The binder covered a largely helical surface toward the C-terminal end of a DUF4351 domain-containing protein from Microcystis. Arginines lay among acidic and hydrophobic side chains there, and the site extended over a short loop and the tail of the chain.

Target sequence: MALSQSYLEWKEATKLEGLQQGLQQGQRQIIENLMQVRFGELDESLIKVIDELLKLSPMESSRLLLESSREDLIRRFLSE

Starting antibody Fv: VH: QVQLQESGPGLVKPSQTLSLTCSFSGFSFKGSSSTAGWIRQPSGKGLEWLAYIYGKGHRSYNPSLKSRLTISKDTSKNQVSLKITSVTAADTAVYFCARDDVSGRFYWGQGTLVTVSS VL: DIQMTQSTSSLSASVGDRVTITCRASQRINHSLAWYQQKPGKAVKLLIYYANKLASGVPSRFSGSGSGTDYTLTISSLQQEDFATYFCQQRRDDGYTFGQGTKLEIK

This is the structural model for those sequences.
Amino acid sequence: MALSQSYLEWKEATKLEGLQQGLQQGQRQIIENLMQVRFGELDESLIKVIDELLKLSPMESSRLLLESSREDLIRRFLSE
Amino acid sequence: QVQLQESGPGLVKPSQTLSLTCSFSGFSFKGSSSTAGWIRQPSGKGLEWLAYIYGKGHRSYNPSLKSRLTISKDTSKNQVSLKITSVTAADTAVYFCARDDVSGRFYWGQGTLVTVSS
Amino acid sequence: DIQMTQSTSSLSASVGDRVTITCRASQRINHSLAWYQQKPGKAVKLLIYYANKLASGVPSRFSGSGSGTDYTLTISSLQQEDFATYFCQQRRDDGYTFGQGTKLEIK
Repeated sequence: MALSQSYLEWKEATKLEGLQQGLQQGQRQIIENLMQVRFGELDESLIKVIDELLKLSPMESSRLLLESSREDLIRRFLSE
Repeated sequence: QVQLQESGPGLVKPSQTLSLTCSFSGFSFKGSSSTAGWIRQPSGKGLEWLAYIYGKGHRSYNPSLKSRLTISKDTSKNQVSLKITSVTAADTAVYFCARDDVSGRFYWGQGTLVTVSS
Repeated sequence: DIQMTQSTSSLSASVGDRVTITCRASQRINHSLAWYQQKPGKAVKLLIYYANKLASGVPSRFSGSGSGTDYTLTISSLQQEDFATYFCQQRRDDGYTFGQGTKLEIK
């Protein structure tokens, strides 16, 4: 049976989605590891900060993660 | 291009309230994680932070001035404001607004002179 | 909050000199430090961020170094336009506080 054009398009789109998910997961793992090196065990607040950092470009999140204290990160992203 | 512009009264009499406004262009506070704030510099002296307002609305004030300071943010007007109550000659300074972007860089307005004099 | 100290309030130097300006934090700030230049009546200009990164458009004769609590700004060959006041700022925690400033004067 010949592969249809729509099946080939679906297969390529699925591969691109997998690459994007892998990049996101890799970025998250690096941020989580840096958080643990700097601040110890990840609590609920730090996990929420990670979610916010992942919305930024890698350069922005990396600089902020390296520069800010734990409390400064919480003030920036969580404190009302 | 992000721009910060201070607006203030120029001259304020002692015991009155000093009100300052910072207008932002090329940037929107709505949905932003950016921090904004105020720094002042008396003539011939150093830079003194006054207050910051953070992305979710948390406010931080310089402890030495806290009882007299109020910072606020108006996201619909894209503005950050500062009030200083009960001013004296010691409050005469150039007042700067600032933005701390999420990359950790600090951006400044050009400053506005406020003189406290009878 | 973190206190920043610039122990030297003024420095005299000549064009061509190598100049260092120091800044000390009351606790470790992990390179979370910026240097600024200010001339009378002029806007504050960022020179260095993250302790040793040169800001866009800043001449390469400016450099930053240090770690932990102790940081320096170096001007490798002083130019006429470099006579100004220099401030350090911590960027690690609340207040983002400033040193007292070091005025660099022509000898």

All structures and binding outcomes described here came from computation, with none measured. Numbering is sequential along each chain and follows no antibody scheme.

In the starting design, which served as the first lead, CDR-H2 lay along target R75 to E80, and CDR-H3 met target L56, E60 and R76. The light chain covered target E67, S69, D72 and R75.

## Mutant 1

Heavy-chain Y54→R with H58→A was predicted to diminish binding. Y54 had rested against target R75 and R76, and H58 against target R75 and S79. The mutant could not be placed reliably, but losing two rings and bringing a positive charge toward two arginines was plausibly unfavorable.

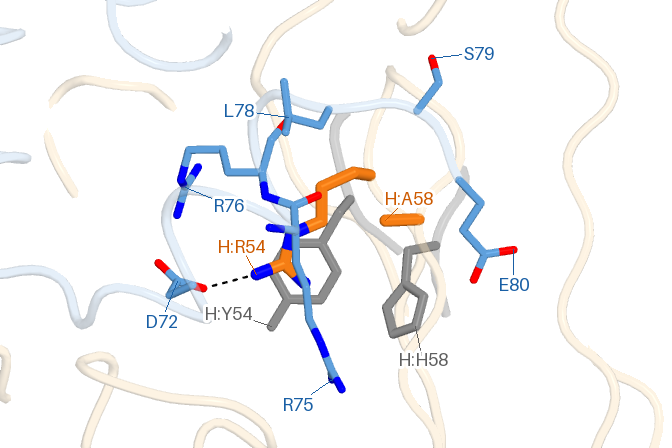
Heavy-chain Y54→R and H58→A near target R75, R76 and S79, with old side chains gray, new ones orange and target residues blue. Only one of the repeated predictions is pictured each time, with dashes for its possible hydrogen bonds; the text goes by what most predictions agree on, which may be fewer bonds.

## Mutant 2

Light-chain D93→L gave a poorer predicted binder than the current lead. The aspartate had hydrogen-bonded to target S69 and formed a salt bridge with target R75, despite lying near acidic E71 and D72. No dependable complex emerged, though leucine could supply neither polar interaction.

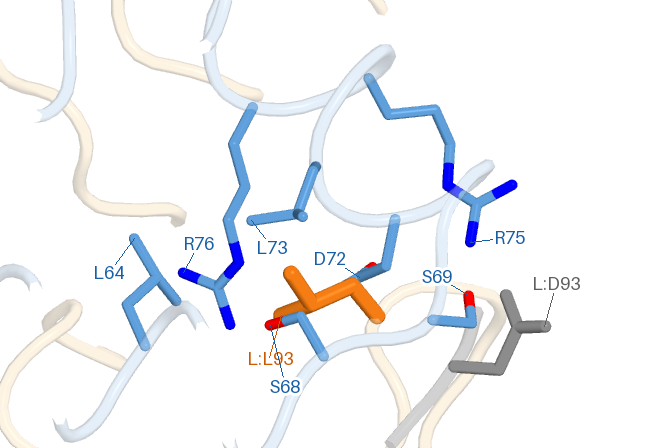
Light-chain D93→L laid onto the earlier pose, near target S69, D72 and R75.

## Mutant 3

Computed binding went down with heavy-chain S33→T and Y54→F plus light-chain R92→L. The original residues had contacted target F77, the R75/R76 pair and S69, respectively. With the new arrangement uncertain, the loss could not be assigned to any one mutation.

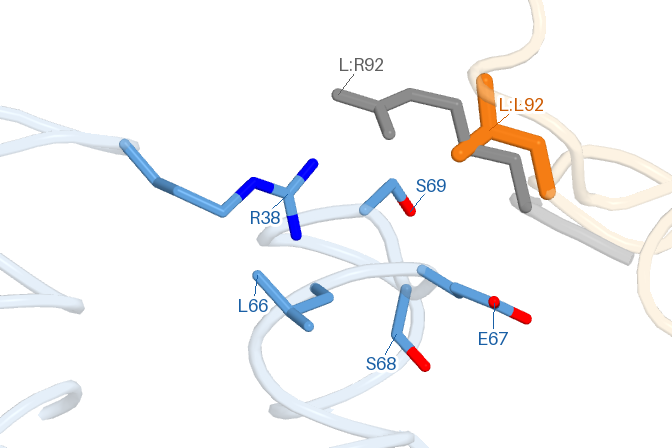
Light-chain R92→L near target R38, E67 and S69.

## Mutant 4

Heavy-chain K56→N with light-chain Y49→M was predicted to be severely damaging. K56 had lain against target F77, L78 and E80, while the framework residue Y49 only grazed target R63. Asparagine may have been too short to replace lysine's long aliphatic stem, but the model offered no trustworthy geometry to check this.

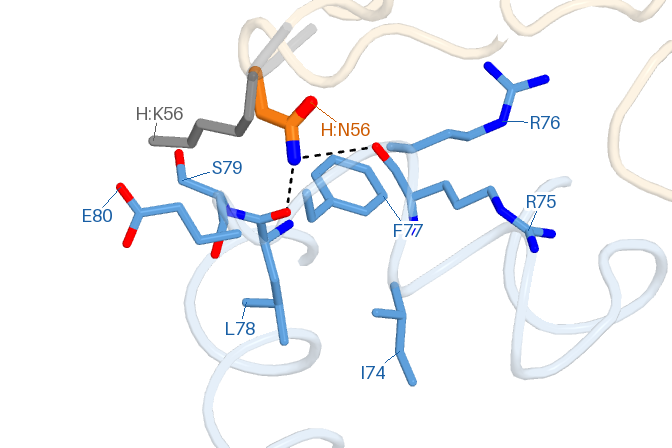
Heavy-chain K56→N beside target F77, L78 and E80.

## Mutant 5

Heavy-chain V102→P was predicted to boost binding, and this mutant became the current lead. Both residues sat against target L56 and E60, so contacts alone did not explain the gain. Proline restricts the backbone and may have held CDR-H3 in a suitable shape while keeping a compact nonpolar surface.

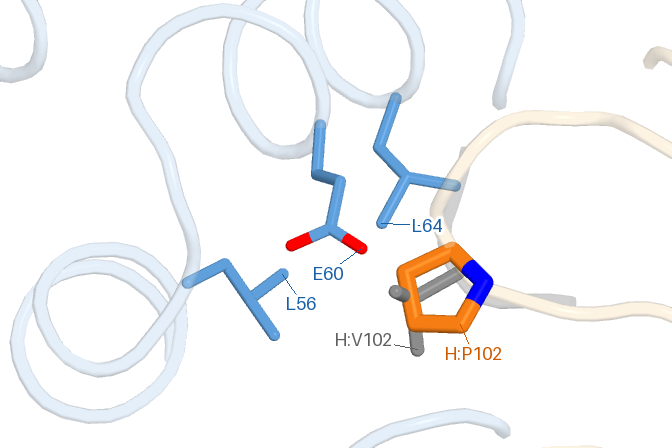
Heavy-chain V102→P beside target L56, E60 and L64.

## Mutant 6

Heavy-chain K56→Y and G104→Q with light-chain R92→Y made binding far less likely, by the model. K56 had covered the target's tail, G104 had skimmed target R63, and R92 had adjoined target S69. All three replacements added bulk, so crowding was possible, although their positions remained unresolved.

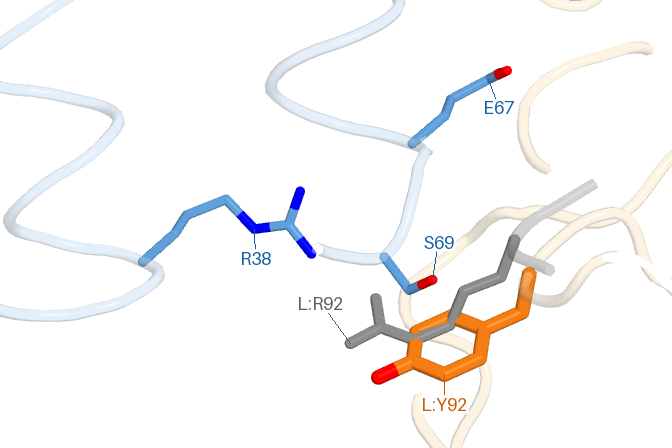
Light-chain R92→Y laid onto the earlier pose, near target R38, E67 and S69.

## Mutant 7

With heavy-chain R59→K and light-chain R92→H, computed binding went up, and both mutations entered the current lead. R92 had placed a positive charge near target R38. The mostly neutral histidine kept the backbone hydrogen bond with target S69 and added a bond to the backbone of target E67. K59 lightly touched target E80, where R59 had made no lasting contact.

Elsewhere, heavy-chain K56 gained a salt bridge with target E52, and light-chain S32 shifted its hydrogen bond from the backbone of target E67 to its side chain. Relief of charge repulsion was a plausible cause, though neither mutation was tested alone.

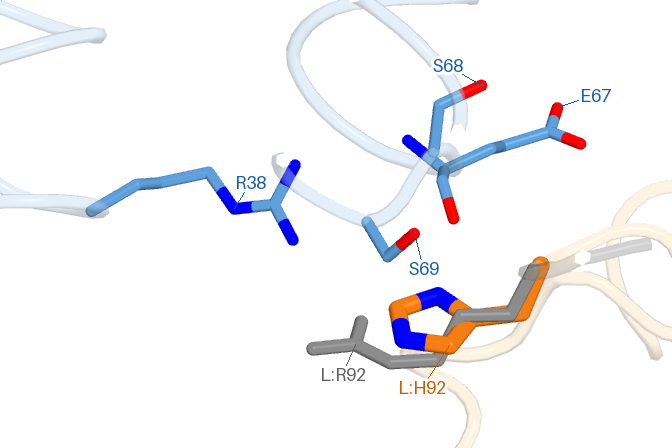
Light-chain R92→H among target R38, E67, S68 and S69.

## Mutant 8

Heavy-chain S32→V with light-chain S32→A was predicted to be tolerated, with no clear gain, so the current lead stayed. The valine brushed target E52, L56, R76 and F77, where serine had made no steady contact. The alanine remained against target E67 without serine's hydrogen bond, suggesting that this bond was dispensable or that its loss was offset.

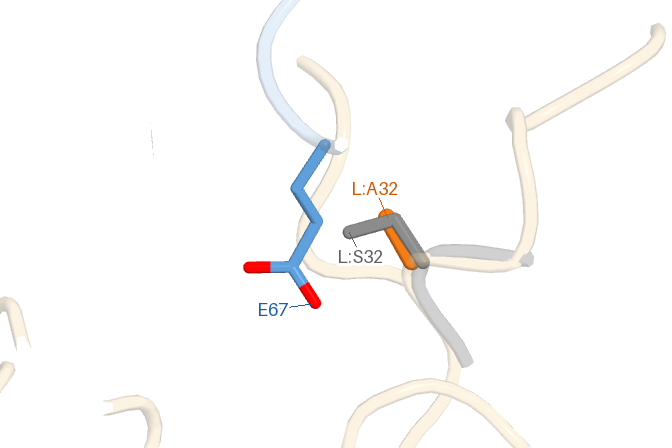
Light-chain S32→A beside target E67.

## Mutant 9

Heavy-chain K56→F with light-chain S32→Y produced a much poorer predicted binder. Phenylalanine could not reproduce lysine's salt bridge with target E52, and tyrosine needed far more room than the serine beside target E67. Either could have mattered, but the model settled on no clear binding mode.

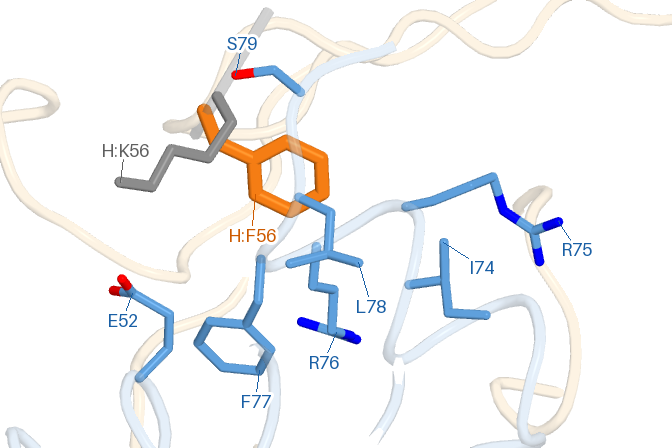
Heavy-chain K56→F laid onto the earlier pose, near target E52, F77 and L78.

## Mutant 10

Heavy-chain H58→W was predicted to be damaging. Tryptophan kept contact with target R75 and E80 but hydrogen-bonded to the backbone of target L78 instead of to E80. Heavy-chain K56 lost its salt bridge, and heavy-chain P102 lost its backbone bond to target R63. Although other contacts formed, the larger ring may have shifted the fit of the loops.

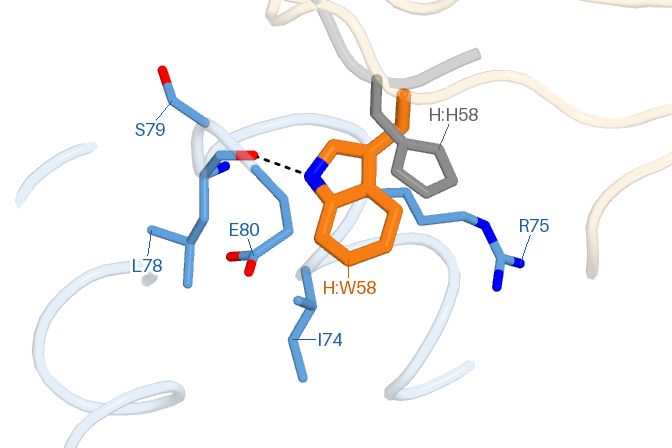
Heavy-chain H58→W near target R75, L78 and E80.

## Mutant 11

Heavy-chain G104→A lowered computed binding. Alanine pressed against target R63, which glycine had only skimmed, so the contacts gave no obvious reason for the decline. CDR-H3 may have needed glycine's small size or backbone freedom here.

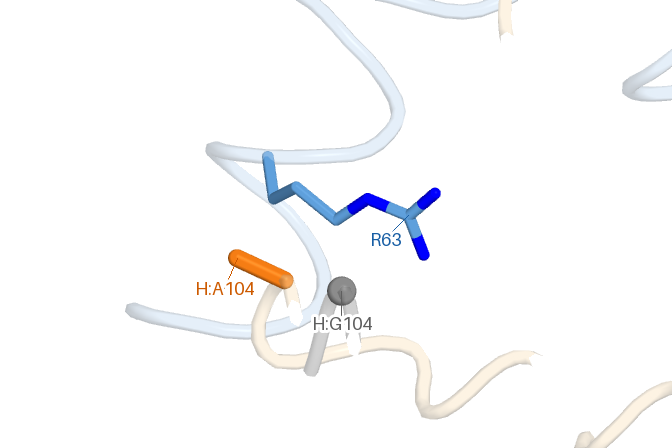
Heavy-chain G104→A beside target R63.

## Mutant 12

Heavy-chain K56→L with light-chain R91→Y and Y96→T was predicted to diminish binding sharply. K56 had paired with target E52, and Y96 had hydrogen-bonded to target D72 and R76. Removing these side chains probably outweighed any relief of the repulsion between light-chain R91 and target R63, though the new contacts could not be established.

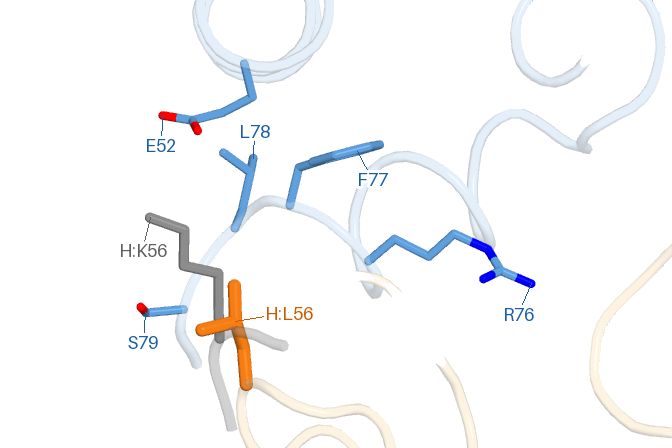
Heavy-chain K56→L near target E52, F77 and L78.

## Mutant 13

Computed binding was essentially unchanged by heavy-chain H58→A with light-chain D94→T, and the pair was not adopted. Alanine still touched target R75 but lost histidine's contacts with target E80. Threonine added a hydrogen bond to R75, which aspartate had merely rested against, while light-chain D93 lost its salt bridge to that arginine. Gains and losses may have balanced.

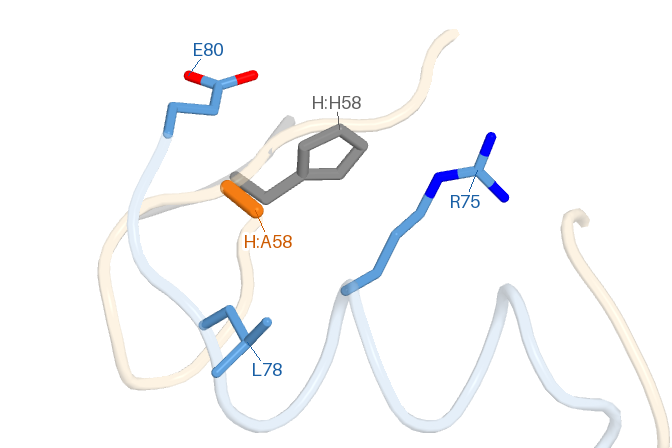
Heavy-chain H58→A near target R75, L78 and E80.

## Mutant 14

Heavy-chain Y54→R with light-chain I29→Y left the antibody much less likely to bind, by the model. Y54 had lain against target R75 and R76, whereas I29 scarcely reached target E67. No reliable structure resulted. As in mutant 1, repulsion between arginines was a reasonable inference, but again a second mutation was present.

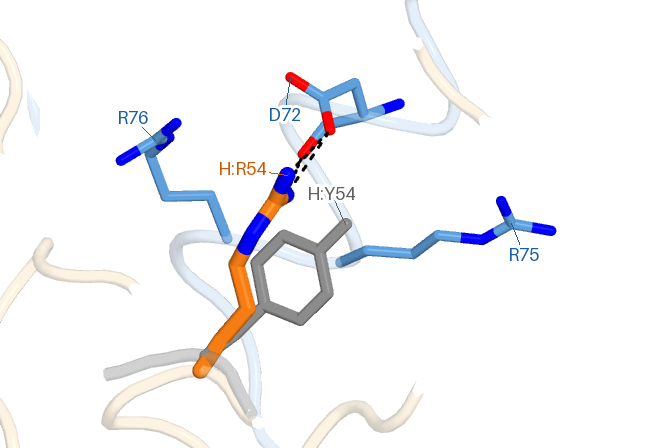
Heavy-chain Y54→R near target D72, R75 and R76.

## Mutant 15

Heavy-chain P102→S with light-chain N30→Y and Y50→H was a poorer predicted binder than the current lead. Serine hydrogen-bonded to target E60 but gave up proline's contact with target L56 and its backbone bond to target R63. H50 added a hydrogen bond to target E67, and position 30 stayed peripheral. The new polar bonds apparently did not compensate, consistent with the value of proline in mutant 5.

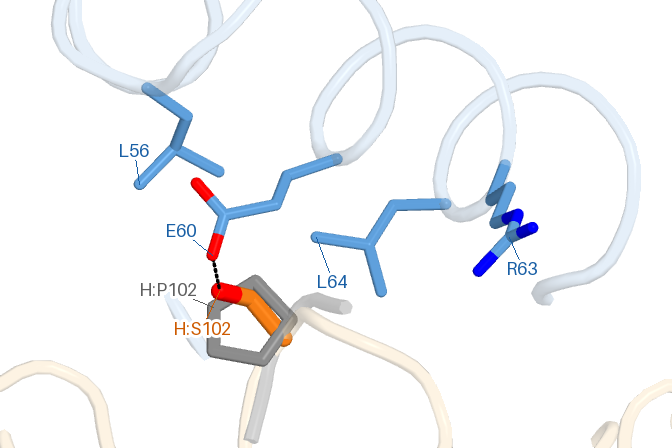
Heavy-chain P102→S among target L56, E60, R63 and L64.

## Mutant 16

Computed binding fell steeply with heavy-chain H58→Y plus light-chain S32→Y and R91→K. Y58 traded target E80 for L78, and Y32 reached beyond target E67 to R38, S68 and S69. K91 still faced a positive charge, now target R76 instead of R63. Heavy-chain P102 lost its contacts with target L56 and R63, suggesting that the added bulk displaced other parts of the interface.

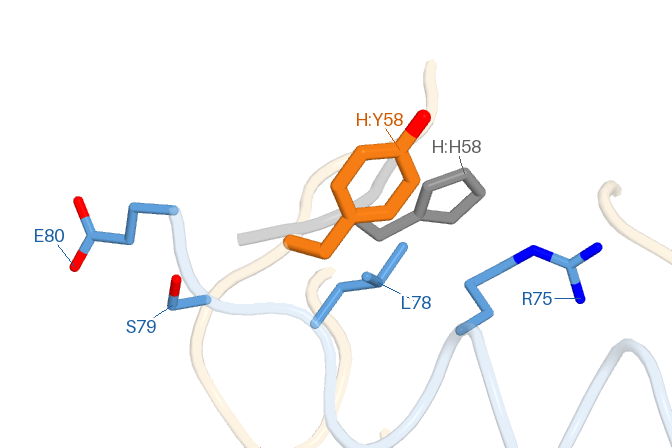
Heavy-chain H58→Y near target R75, L78 and E80.

## Mutant 17

Light-chain I29→N, N30→Q and D93→Y were together predicted to be damaging. The two CDR-L1 positions lost their faint target contacts. Y93 lay against target S68 and S69 but lacked aspartate's hydrogen bond to S69 and salt bridge with target R75. Together with mutant 2, this suggested that a larger uncharged side chain was a poor substitute.

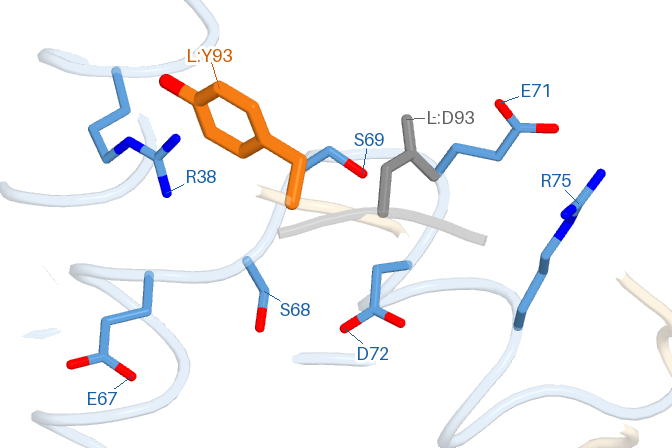
Light-chain D93→Y near target S68, S69 and R75.

## Mutant 18

Heavy-chain S33→G with light-chain S32→A and D94→T was predicted to be advantageous, and all three were carried forward. G33 made a backbone hydrogen bond to target R76, whereas serine had only brushed target L56 and F77. A32 stayed against target E67 without a hydrogen bond, and T94 kept the contact with target R75.

Heavy-chain Y54 gained a hydrogen bond to target D72, heavy-chain H58 moved its bond from target E80 to the L78 backbone, and heavy-chain K56 lost its salt bridge. Both light-chain mutations had appeared in neutral pairs, so glycine may have helped by letting CDR-H1 settle closer, but no mutant isolated it.

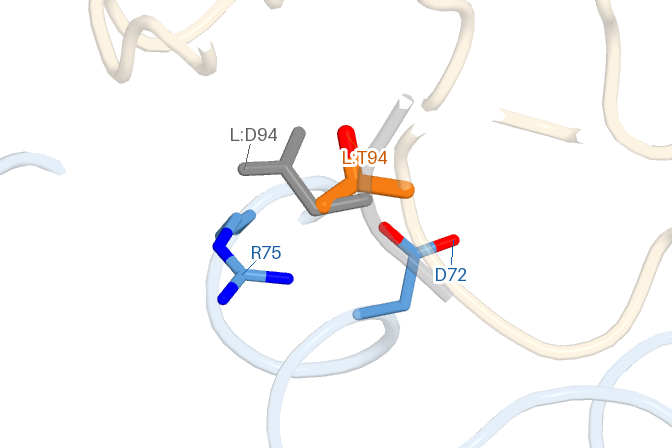
Light-chain D94→T beside target D72 and R75.

## The final design

Mutant 18 was the best design overall and a far better predicted binder than the start, with an interface modelled at moderate confidence. It carried heavy-chain S33→G, R59→K and V102→P, and light-chain S32→A, R92→H and D94→T.

Final sequence: VH: QVQLQESGPGLVKPSQTLSLTCSFSGFSFKGSGSTAGWIRQPSGKGLEWLAYIYGKGHKSYNPSLKSRLTISKDTSKNQVSLKITSVTAADTAVYFCARDDPSGRFYWGQGTLVTVSS VL: DIQMTQSTSSLSASVGDRVTITCRASQRINHALAWYQQKPGKAVKLLIYYANKLASGVPSRFSGSGSGTDYTLTISSLQQEDFATYFCQQRHDTGYTFGQGTKLEIK

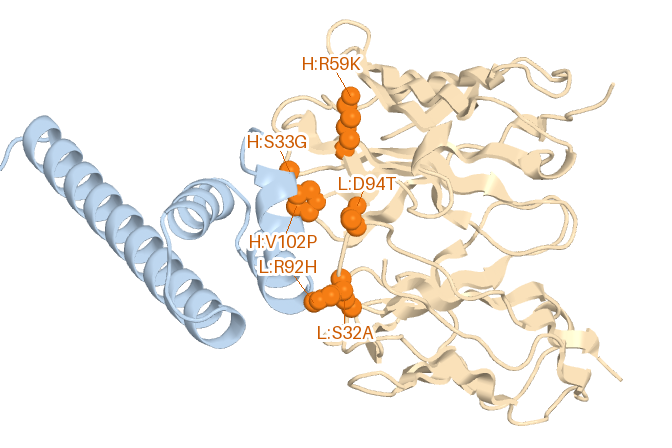
The final complex, with the target pale blue, the binder pale orange and side chains that differ from the start as orange spheres.

## What the predictions favored

The predictions favored acidic and aromatic partners for the target's arginines. Heavy-chain D100, which was never varied, formed salt bridges with target R63 and R76, while light-chain D93 engaged target R75 and S69. Tyrosines at heavy-chain 54 and light-chain 96 both hydrogen-bonded to target D72 and contacted target R76.

Around this center, the preferred residues were mostly compact: proline at heavy-chain 102, glycine at heavy-chain 104 and possibly 33, and alanine or serine at light-chain 32 against target E67. Histidine suited light-chain 92 near target R38, and threonine was accepted at light-chain 94. Lysine appeared best kept at heavy-chain 56, perhaps for its flexible stem along target F77 and L78, since its salt bridge proved dispensable. Every mutant replacing it was a much poorer predicted binder, although each carried other mutations.

The predictions argued against arginine at heavy-chain 54, larger uncharged residues at light-chain 93, and large aromatic side chains at heavy-chain 58 or light-chain 32, with much of that evidence coming from combined mutations. On this surface, extra bulk often made new contacts without improving computed binding.